# Nanobody Design at a Charged and Greasy Helical Surface

The target is a PRD domain-containing protein from Bacillaceae, and the binder is a nanobody, a single antibody domain that reaches its target mainly through three loops: CDR1, CDR2 and CDR3. The site poses a mixed chemical problem. Most of it is helical, and it places greasy residues (M32, I78, F81, L82, L86) beside a positive lysine (K31), negative glutamates (E27, E74) and polar side chains (Q28, Q35, S77, Q85). A binder must bury the greasy patches without stranding the charges.

Target: MKYENLLNQYKSLWQNRQLITDENTPEQVLKMTIQRELLDENAHPRVRKSLYEKFYQAIKRINESTLVAEDKEELISIHIFLMEQLRK

Starting design: QVQLVESGGSLVQPGGSLRLSCAASGRTSSLAIMGWFRQAPGKEREFVAAIDLYDGSTNYADSAKGRFTLSRDNTKNTVYLQMNSLKPDDTAVYYCAASELFSPYSDPEKYDYWGQGTQVTVSS

Predicted complex (target, then binder):
Amino acid sequence: MKYENLLNQYKSLWQNRQLITDENTPEQVLKMTIQRELLDENAHPRVRKSLYEKFYQAIKRINESTLVAEDKEELISIHIFLMEQLRK
Amino acid sequence: QVQLVESGGSLVQPGGSLRLSCAASGRTSSLAIMGWFRQAPGKEREFVAAIDLYDGSTNYADSAKGRFTLSRDNTKNTVYLQMNSLKPDDTAVYYCAASELFSPYSDPEKYDYWGQGTQVTVSS
């Protein structure tokens, strides 16, 4: 329930992105979609933006959105967790 | 690198219980998912259960649902698989696995690290 709402809020901010939905829970769909976005995997390899640029753009978009503070906090928390995993 | 060491495999009677442990060491802060797979002789490696290391949520194969419980310790470096109501069909080598990325839990090709396995035998 909580992740279904968060996924809907995320999708409202990233409307032109396909979700990874097959056989996945809303929790997995949200996290895997954020992971793919941070890695810029939808872009052609030659024009991919850096992880740090994608992270900055994502946090800025969330912070500037009309989402309630609780949803912003949770989305930012997930992005920080993934950033720590991905920046190795 | 991450190293995974399973323990707790044993011979038990049908209906019995057993608790498996998987201790992770090394760069464990890089892990997103930990889980368990099993392989019976002559069969393919089969998903059992996995836990999301961000929020602690768990997922189970249908064969494990209601009988097996996956949990972790407070440090998030060790996961436990509590197996109840064991059946002869649960006889297998149980493998701990971990992934640095979020991915579908049931796909063994998405796991980066594997333990050596621990034998569980359920027989009368």

Residues are numbered sequentially along each chain, not by an antibody scheme. In the starting design, CDR1 offered backbone hydrogen bonds to the target's Q85, CDR2 presented two aspartates and a tyrosine around K31, and CDR3 laid mostly greasy and aromatic side chains along the helices.

The structures and the effects on binding are all computed, plausible estimates from a prediction model rather than laboratory results. Each trial was compared with the working design, which was replaced only when a variant was predicted to be better.

## Trial 1: D52->S + S103->G

This trial joined a CDR2 mutation, D52->S, to a CDR3 mutation, S103->G. Predicted affinity was about the same, so the working design stayed. Binder D52 had formed a salt bridge with target K31; S52 made a hydrogen bond to it instead. Position 103 touched Q28 and M32 only lightly, before and after. Binder Y105 also gained a hydrogen bond to E27, which may have helped offset the lost charge pairing.

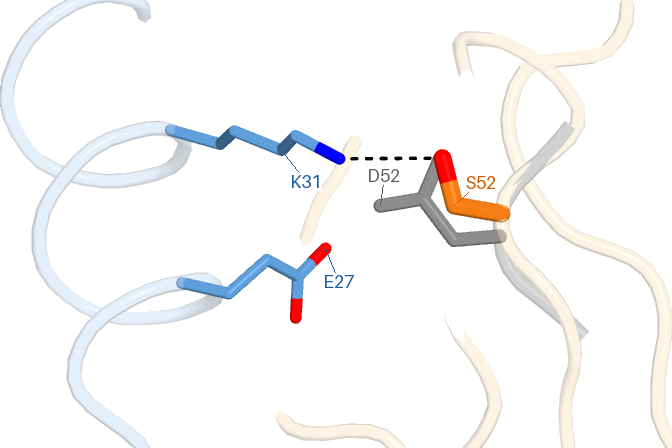
Close-up of D52->S, with the old side chain in gray, the new one in orange and target residues E27 and K31 in blue. The close-ups each come from a single predicted structure, whose polar contacts are dashed; a bond that most other predictions lack is treated as absent in the text.

## Trial 2: D52->Y

Here D52 in CDR2 was changed alone, to tyrosine. The variant was a poorer predicted binder and was not adopted. The aspartate's salt bridge with K31 was the contact at stake, and the model did not settle on a placement for the variant. Tyrosine has no negative charge to pair with lysine. Serine lacks one too, yet trial 1 held level, so tyrosine's bulk may also have counted.

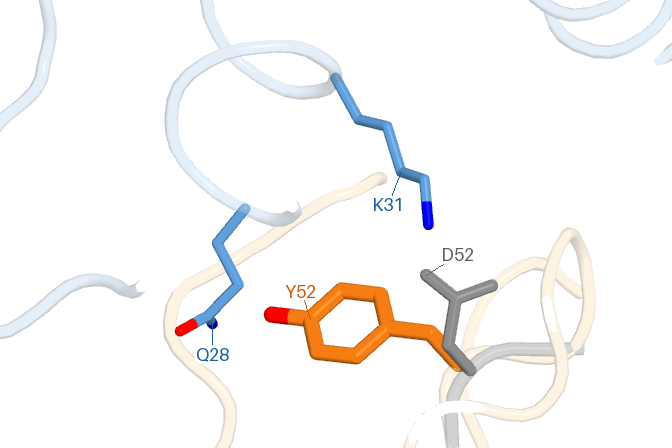
Close-up of D52->Y, the variant laid onto the earlier design's pose, with target residues Q28 and K31.

## Trial 3: D52->T + D55->Y

Both CDR2 aspartates were replaced, D52 by threonine and D55 by tyrosine. Predicted affinity was lower, and the working design was kept. D52 had paired with K31; D55 had paired with the same lysine while also hydrogen bonding to, and lying against, target Y3. No reliable placement emerged for the variant. The likely problem is that both negative charges near K31 disappeared together, though the trial cannot divide the loss between them.

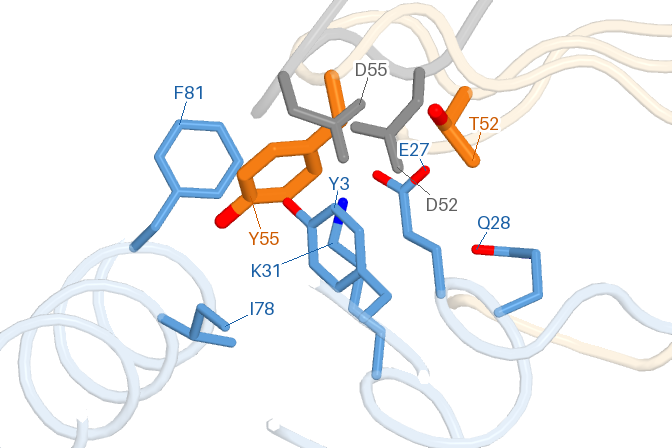
Close-up of D55->Y and D52->T, with target residues Y3, E27, Q28, K31, I78 and F81.

## Trial 4: L53->I + E100->D

Two conservative mutations came next: L53->I in CDR2 and E100->D in CDR3. The result was a near tie in predicted affinity, and neither was carried forward. L53 had only grazed target F81, and I53 made no steady contact. At position 100, the acid brushed Q85 before and after. Both mutations preserved the character of the side chain, greasy in one case and acidic in the other, at positions with little contact to lose.

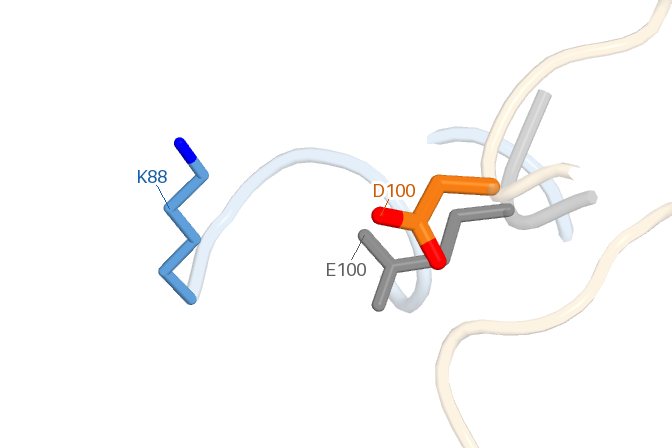
Close-up of E100->D, with target residue K88.

## Trial 5: D55->V

This time D55 in CDR2 was mutated alone, to valine. It made a poorer predicted binder, so D55 remained. The aspartate had combined a salt bridge to K31 with a hydrogen bond to Y3, and the variant's own placement was uncertain. Valine can do neither job with its side chain, being uncharged and nonpolar, which probably explains the drop. Because nothing else changed, this loss belongs to position 55.

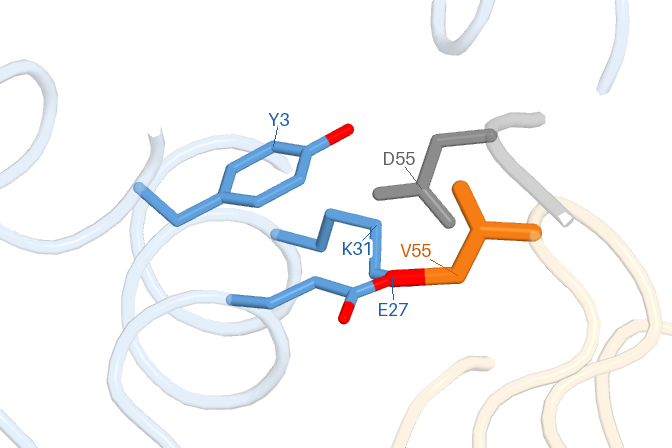
Close-up of D55->V, with target residues Y3, E27 and K31.

## Trial 6: L101->R + S103->E

Two CDR3 positions received charged side chains: L101->R and S103->E. Predicted affinity fell, and the working design stood. L101 had packed against target Q35, while S103 had made only slight contact with Q28 and M32. The model gave no dependable view of the replacements. A plausible reason is the cost of placing charges where a greasy side chain and a small one had sat, but the two effects cannot be separated.

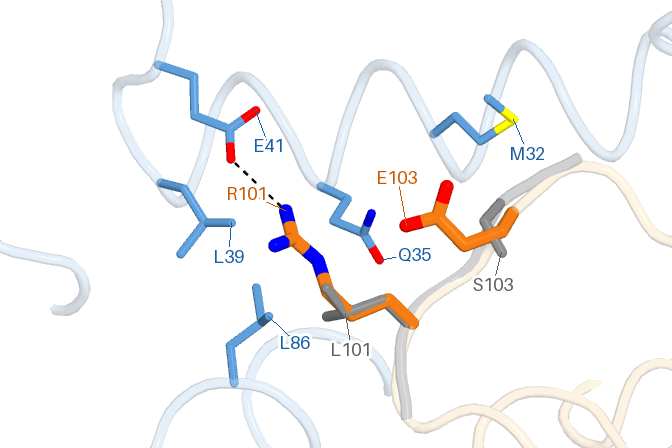
Close-up of L101->R and S103->E, with target residues M32, Q35, L39, E41 and L86.

## Trial 7: S103->G

S103->G, half of trial 1, was now tested alone in CDR3. The variant was a poorer predicted binder, and S103 was retained. Serine's contacts with Q28 and M32 were slight, and the glycine version had no trustworthy placement. Glycine removes the side chain altogether, which may have cost what little contact there was. The contacts do not explain why the same mutation held level when paired with D52->S.

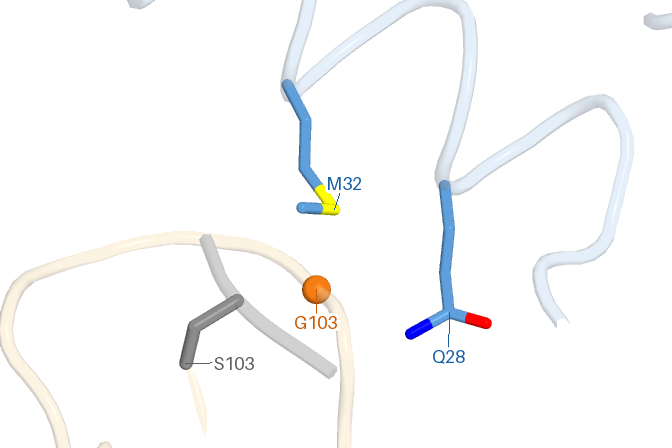
Close-up of S103->G, the variant laid onto the earlier design's pose, with target residues Q28 and M32.

## Trial 8: L101->Q + Y105->E

Two more CDR3 residues changed, L101 to glutamine and Y105 to glutamate. The pair lowered predicted affinity and was set aside. L101 had lain against Q35, and Y105 against Q28; where the new side chains would sit remained unclear. Both mutations swapped a largely greasy surface for a more polar one, a likely handicap. Which of them mattered more is unknown.

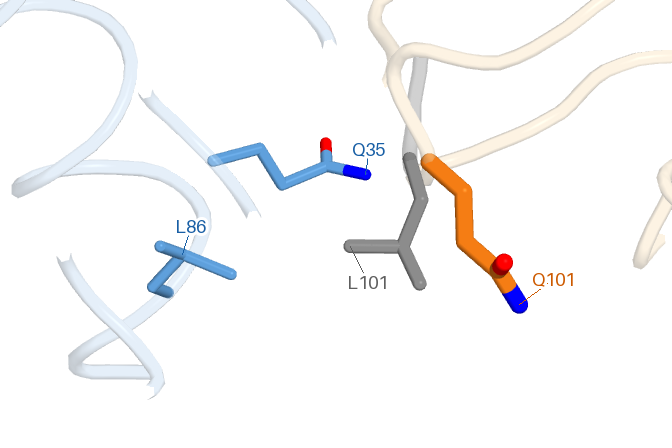
Close-up of L101->Q, the variant laid onto the earlier design's pose, with target residues Q35 and L86.

## Trial 9: A32->V + P104->I

A CDR1 mutation, A32->V, was combined with P104->I in CDR3. Predicted affinity was higher, and the pair became the new working design. A32 had merely skimmed F81, whereas V32 packed against both F81 and Q85. P104, by contrast, gave up its packing against M32, and I104 only lightly met D22, E23 and M32. Valine's larger greasy surface may account for the gain, but neither mutation was tested alone.

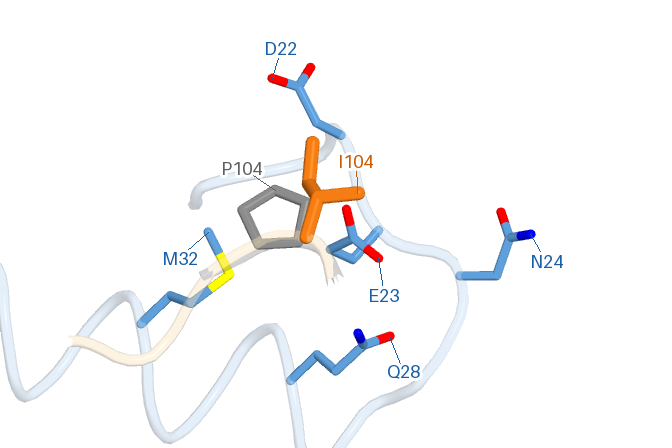
Close-up of P104->I, with target residues D22, E23, N24, Q28 and M32.

## Trial 10: L53->S + I104->P

L53->S in CDR2 accompanied I104->P, which restored the original CDR3 proline. This was a better predicted binder again, and both mutations were carried forward, with V32 still in place. P104 recovered its packing against M32, while position 53 touched F81 only faintly either way. D52 now lay near E27, a like-charge pairing that should be unfavorable. The recovered greasy contact is the clearest visible benefit, though the share due to L53->S is unresolved.

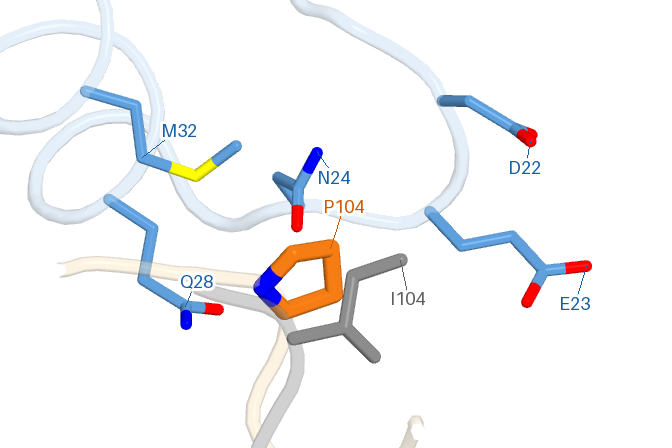
Close-up of I104->P, with target residues D22, E23, N24, Q28 and M32.

## Trial 11: R27->Q + S29->I

Both mutations fell in CDR1: R27->Q and S29->I. Predicted affinity barely moved, so the working design did not change. R27 had lightly touched target K88, and Q27 lost steady contact. S29 had hydrogen bonded to K88; I29 only skimmed Q85. Losing arginine, a positive charge beside a positive lysine, may have cost nothing and offset the missing hydrogen bond.

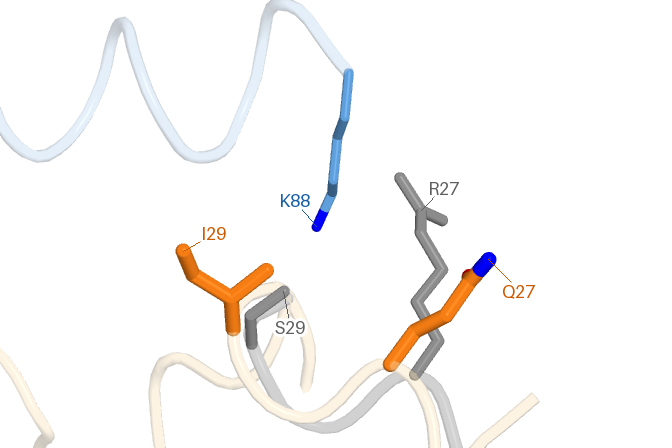
Close-up of S29->I and R27->Q, with target residue K88.

## Trial 12: S57->P + Y105->I

S57->P in CDR2 was paired with Y105->I in CDR3. The variant was a poorer predicted binder and was not kept. S57 had packed against E27, but P57 held no steady contact. I105 still lay against Q28, as the tyrosine had. Both replacements lack the polar hydroxyl of the original residues, a possible disadvantage beside polar and charged neighbors, but the trial does not show which one did the harm.

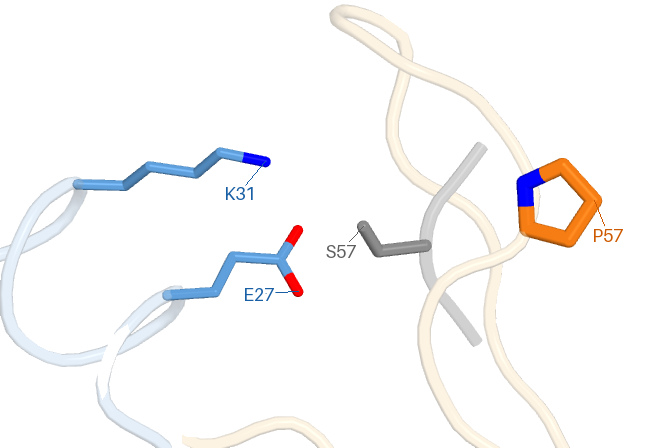
Close-up of S57->P, with target residues E27 and K31.

## Trial 13: S103->I

Position 103 in CDR3 was revisited alone, with serine changed to isoleucine. Predicted affinity rose, and I103 joined the working design. The contacts alone would not have forecast this: S103's backbone hydrogen bond to Q28 was gone, and I103 made only light contact with Q28 and M32. The gain may come from a larger greasy side chain beside methionine. As a single mutation, it deserves the credit.

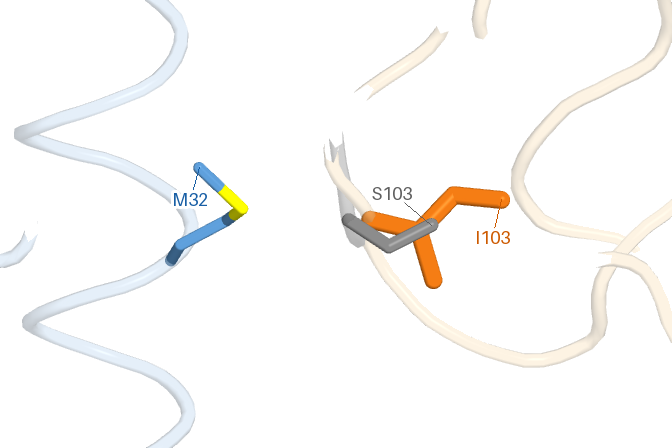
Close-up of S103->I, with target residue M32.

## Trial 14: D52->S + I103->S

D52->S returned in CDR2, together with I103->S, which undid the previous trial's mutation. The combination was a far poorer predicted binder, and the working design survived intact. D52's salt bridge with K31 became a hydrogen bond from S52, and its like-charge proximity to E27 vanished. S103 touched Q28 and M32 only lightly. Y54 gained packing against K31, but S57 lost its hydrogen bond there. Losing both the charge pairing and isoleucine's greasy surface probably hurt, in unknown proportions.

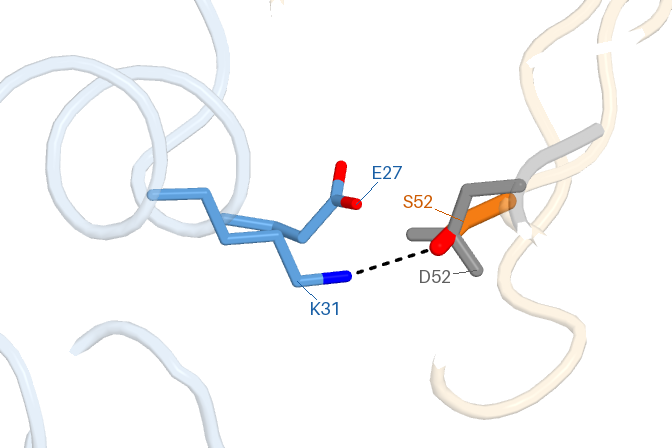
Close-up of D52->S, with target residues E27 and K31.

## Trial 15: S53->F + S99->L

Two serines became large greasy residues: S53->F in CDR2 and S99->L in CDR3. Predicted affinity was much lower, and both serines stayed. S53 had only a faint contact with F81, and S99 had no steady one, so few contacts were there to lose. The new side chains could not be placed with confidence. Crowding by added bulk is a reasonable suspicion, but the contacts do not establish it.

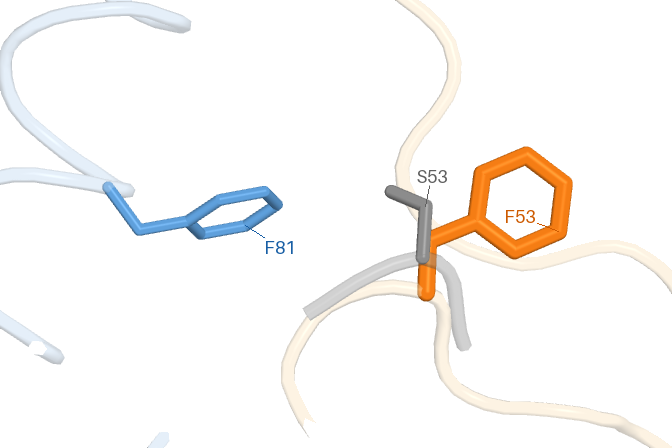
Close-up of S53->F, the variant laid onto the earlier design's pose, with target residue F81.

## Trial 16: S30->T + Y105->F

S30->T in CDR1 was tried with Y105->F in CDR3. The outcome was a lower predicted affinity, and neither mutation was adopted. F105 kept its packing against Q28 but lost tyrosine's hydrogen bond to E27. T30 lightly touched K88 as well as Q85. Elsewhere, Y54 gained packing against K31, and S57 exchanged a hydrogen bond to K31 for one to E27. The missing hydroxyl at 105 is the likeliest cause, with S30->T not excluded.

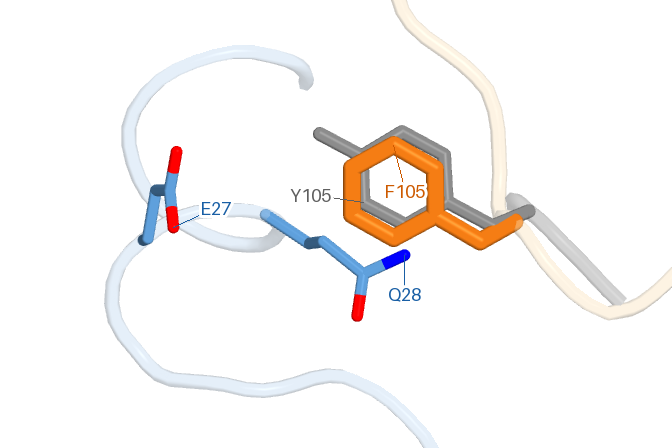
Close-up of Y105->F, with target residues E27 and Q28.

## Trial 17: N59->H + F102->Q

N59->H, at the edge of CDR2, was joined to F102->Q in CDR3. The variant was a far poorer predicted binder and was dropped. N59 had made light contact with T25, E27 and Q28. F102 had done much more, packing against K31, F81 and L82 while its backbone hydrogen bonded to Q35. The variant's placement was unclear. Glutamine is a poor stand-in for a large greasy ring, the probable main cause, though N59->H was not tested separately.

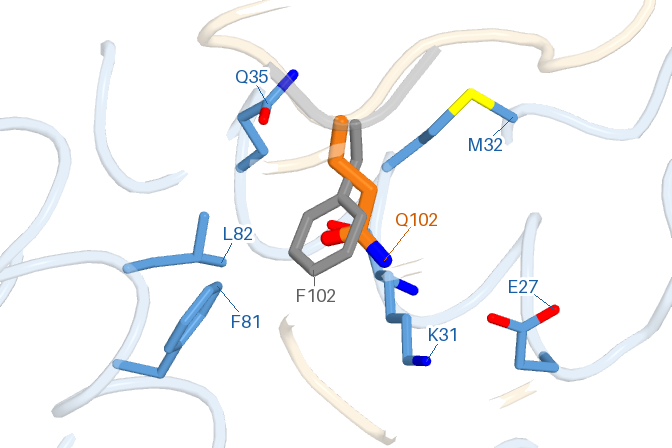
Close-up of F102->Q, the variant laid onto the earlier design's pose, with target residues E27, K31, M32, Q35, F81 and L82.

## Trial 18: Y54->K

Y54 in CDR2 was changed alone, to lysine. Predicted affinity dropped sharply, and tyrosine was kept. On paper the contacts looked healthy: K54 kept the hydrogen bond to S77 and the packing against S77, I78 and F81, and added a salt bridge with E74. S29 also gained a backbone hydrogen bond to Q85, while D55 came near the like-charged E74. These contacts do not explain so large a loss; the missing aromatic ring may be part of it.

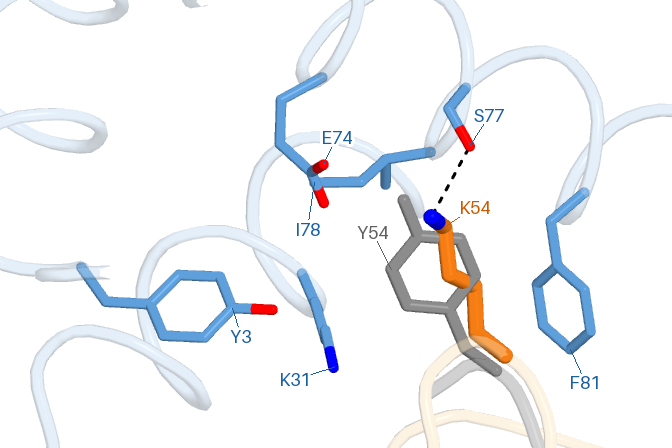
Close-up of Y54->K, with target residues Y3, K31, E74, S77, I78 and F81.

## Trial 19: V32->P + S57->Y

V32->P in CDR1 was combined with S57->Y in CDR2. This was a poorer predicted binder, leaving the working design unchanged. V32 had packed against F81 and Q85; P32 kept only Q85. S57 had packed against E27 and hydrogen bonded to K31, whereas Y57 packed against Y3 and E27 without that hydrogen bond. The lost greasy contact with F81 and polar contact with K31 may both have counted.

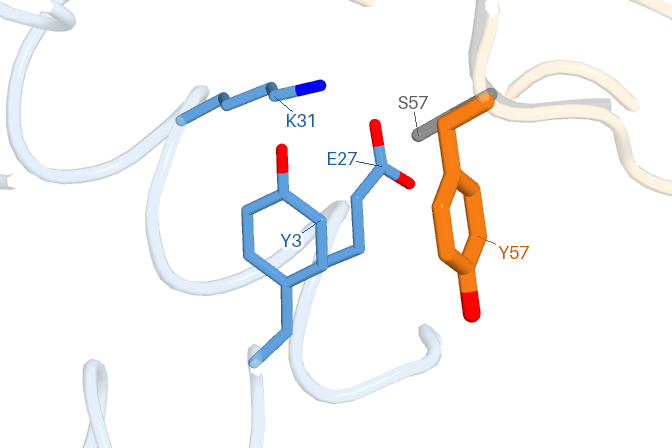
Close-up of S57->Y, with target residues Y3, E27 and K31.

## The Final Design

The best design overall was the one set in trial 13. It differs from the start by A32->V, L53->S and S103->I, and it is a far better predicted binder than the starting design.

Final design: QVQLVESGGSLVQPGGSLRLSCAASGRTSSLVIMGWFRQAPGKEREFVAAIDSYDGSTNYADSAKGRFTLSRDNTKNTVYLQMNSLKPDDTAVYYCAASELFIPYSDPEKYDYWGQGTQVTVSS

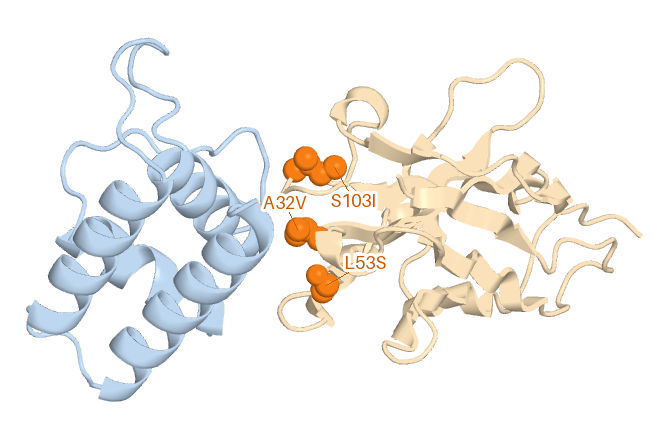
The whole final complex, with the target in pale blue, the binder in pale orange and the side chains that differ from the start shown as orange spheres.

## What This Target Wants from a Binder

The predictions favor a greasy CDR3 surface along the helices. F102 appears central, L101 fared poorly as arginine or glutamine, and P104 is best kept for its packing against M32, although all of these were tested only in pairs. Position 103 gives firmer evidence: isoleucine alone helped, and glycine alone hurt. In CDR1, valine at 32 suits the neighborhood of F81, but its share of the gain was never isolated.

Around K31, the predictions favor negative charge. D55 has the clearest support, since valine alone weakened the design. D52 is subtler: tyrosine alone hurt, while serine held level in one pairing and accompanied a large loss in another, and the aspartate also sits uncomfortably near E27.

Y54 should stay aromatic, even though lysine's contacts looked sound. Y105 seems to need both its ring and its hydroxyl: glutamate, isoleucine and phenylalanine all appeared in weaker variants, each alongside another mutation. A small, polar serine looks preferable to proline or tyrosine at 57, and position 53 seems to tolerate small or medium side chains better than phenylalanine, with the same caution about paired mutations.

Above all, avoid trading greasy CDR3 contacts for polar or charged ones, removing the acid at 55, or adding bulk merely because a position has few contacts. A new salt bridge is no guarantee of a better predicted binder.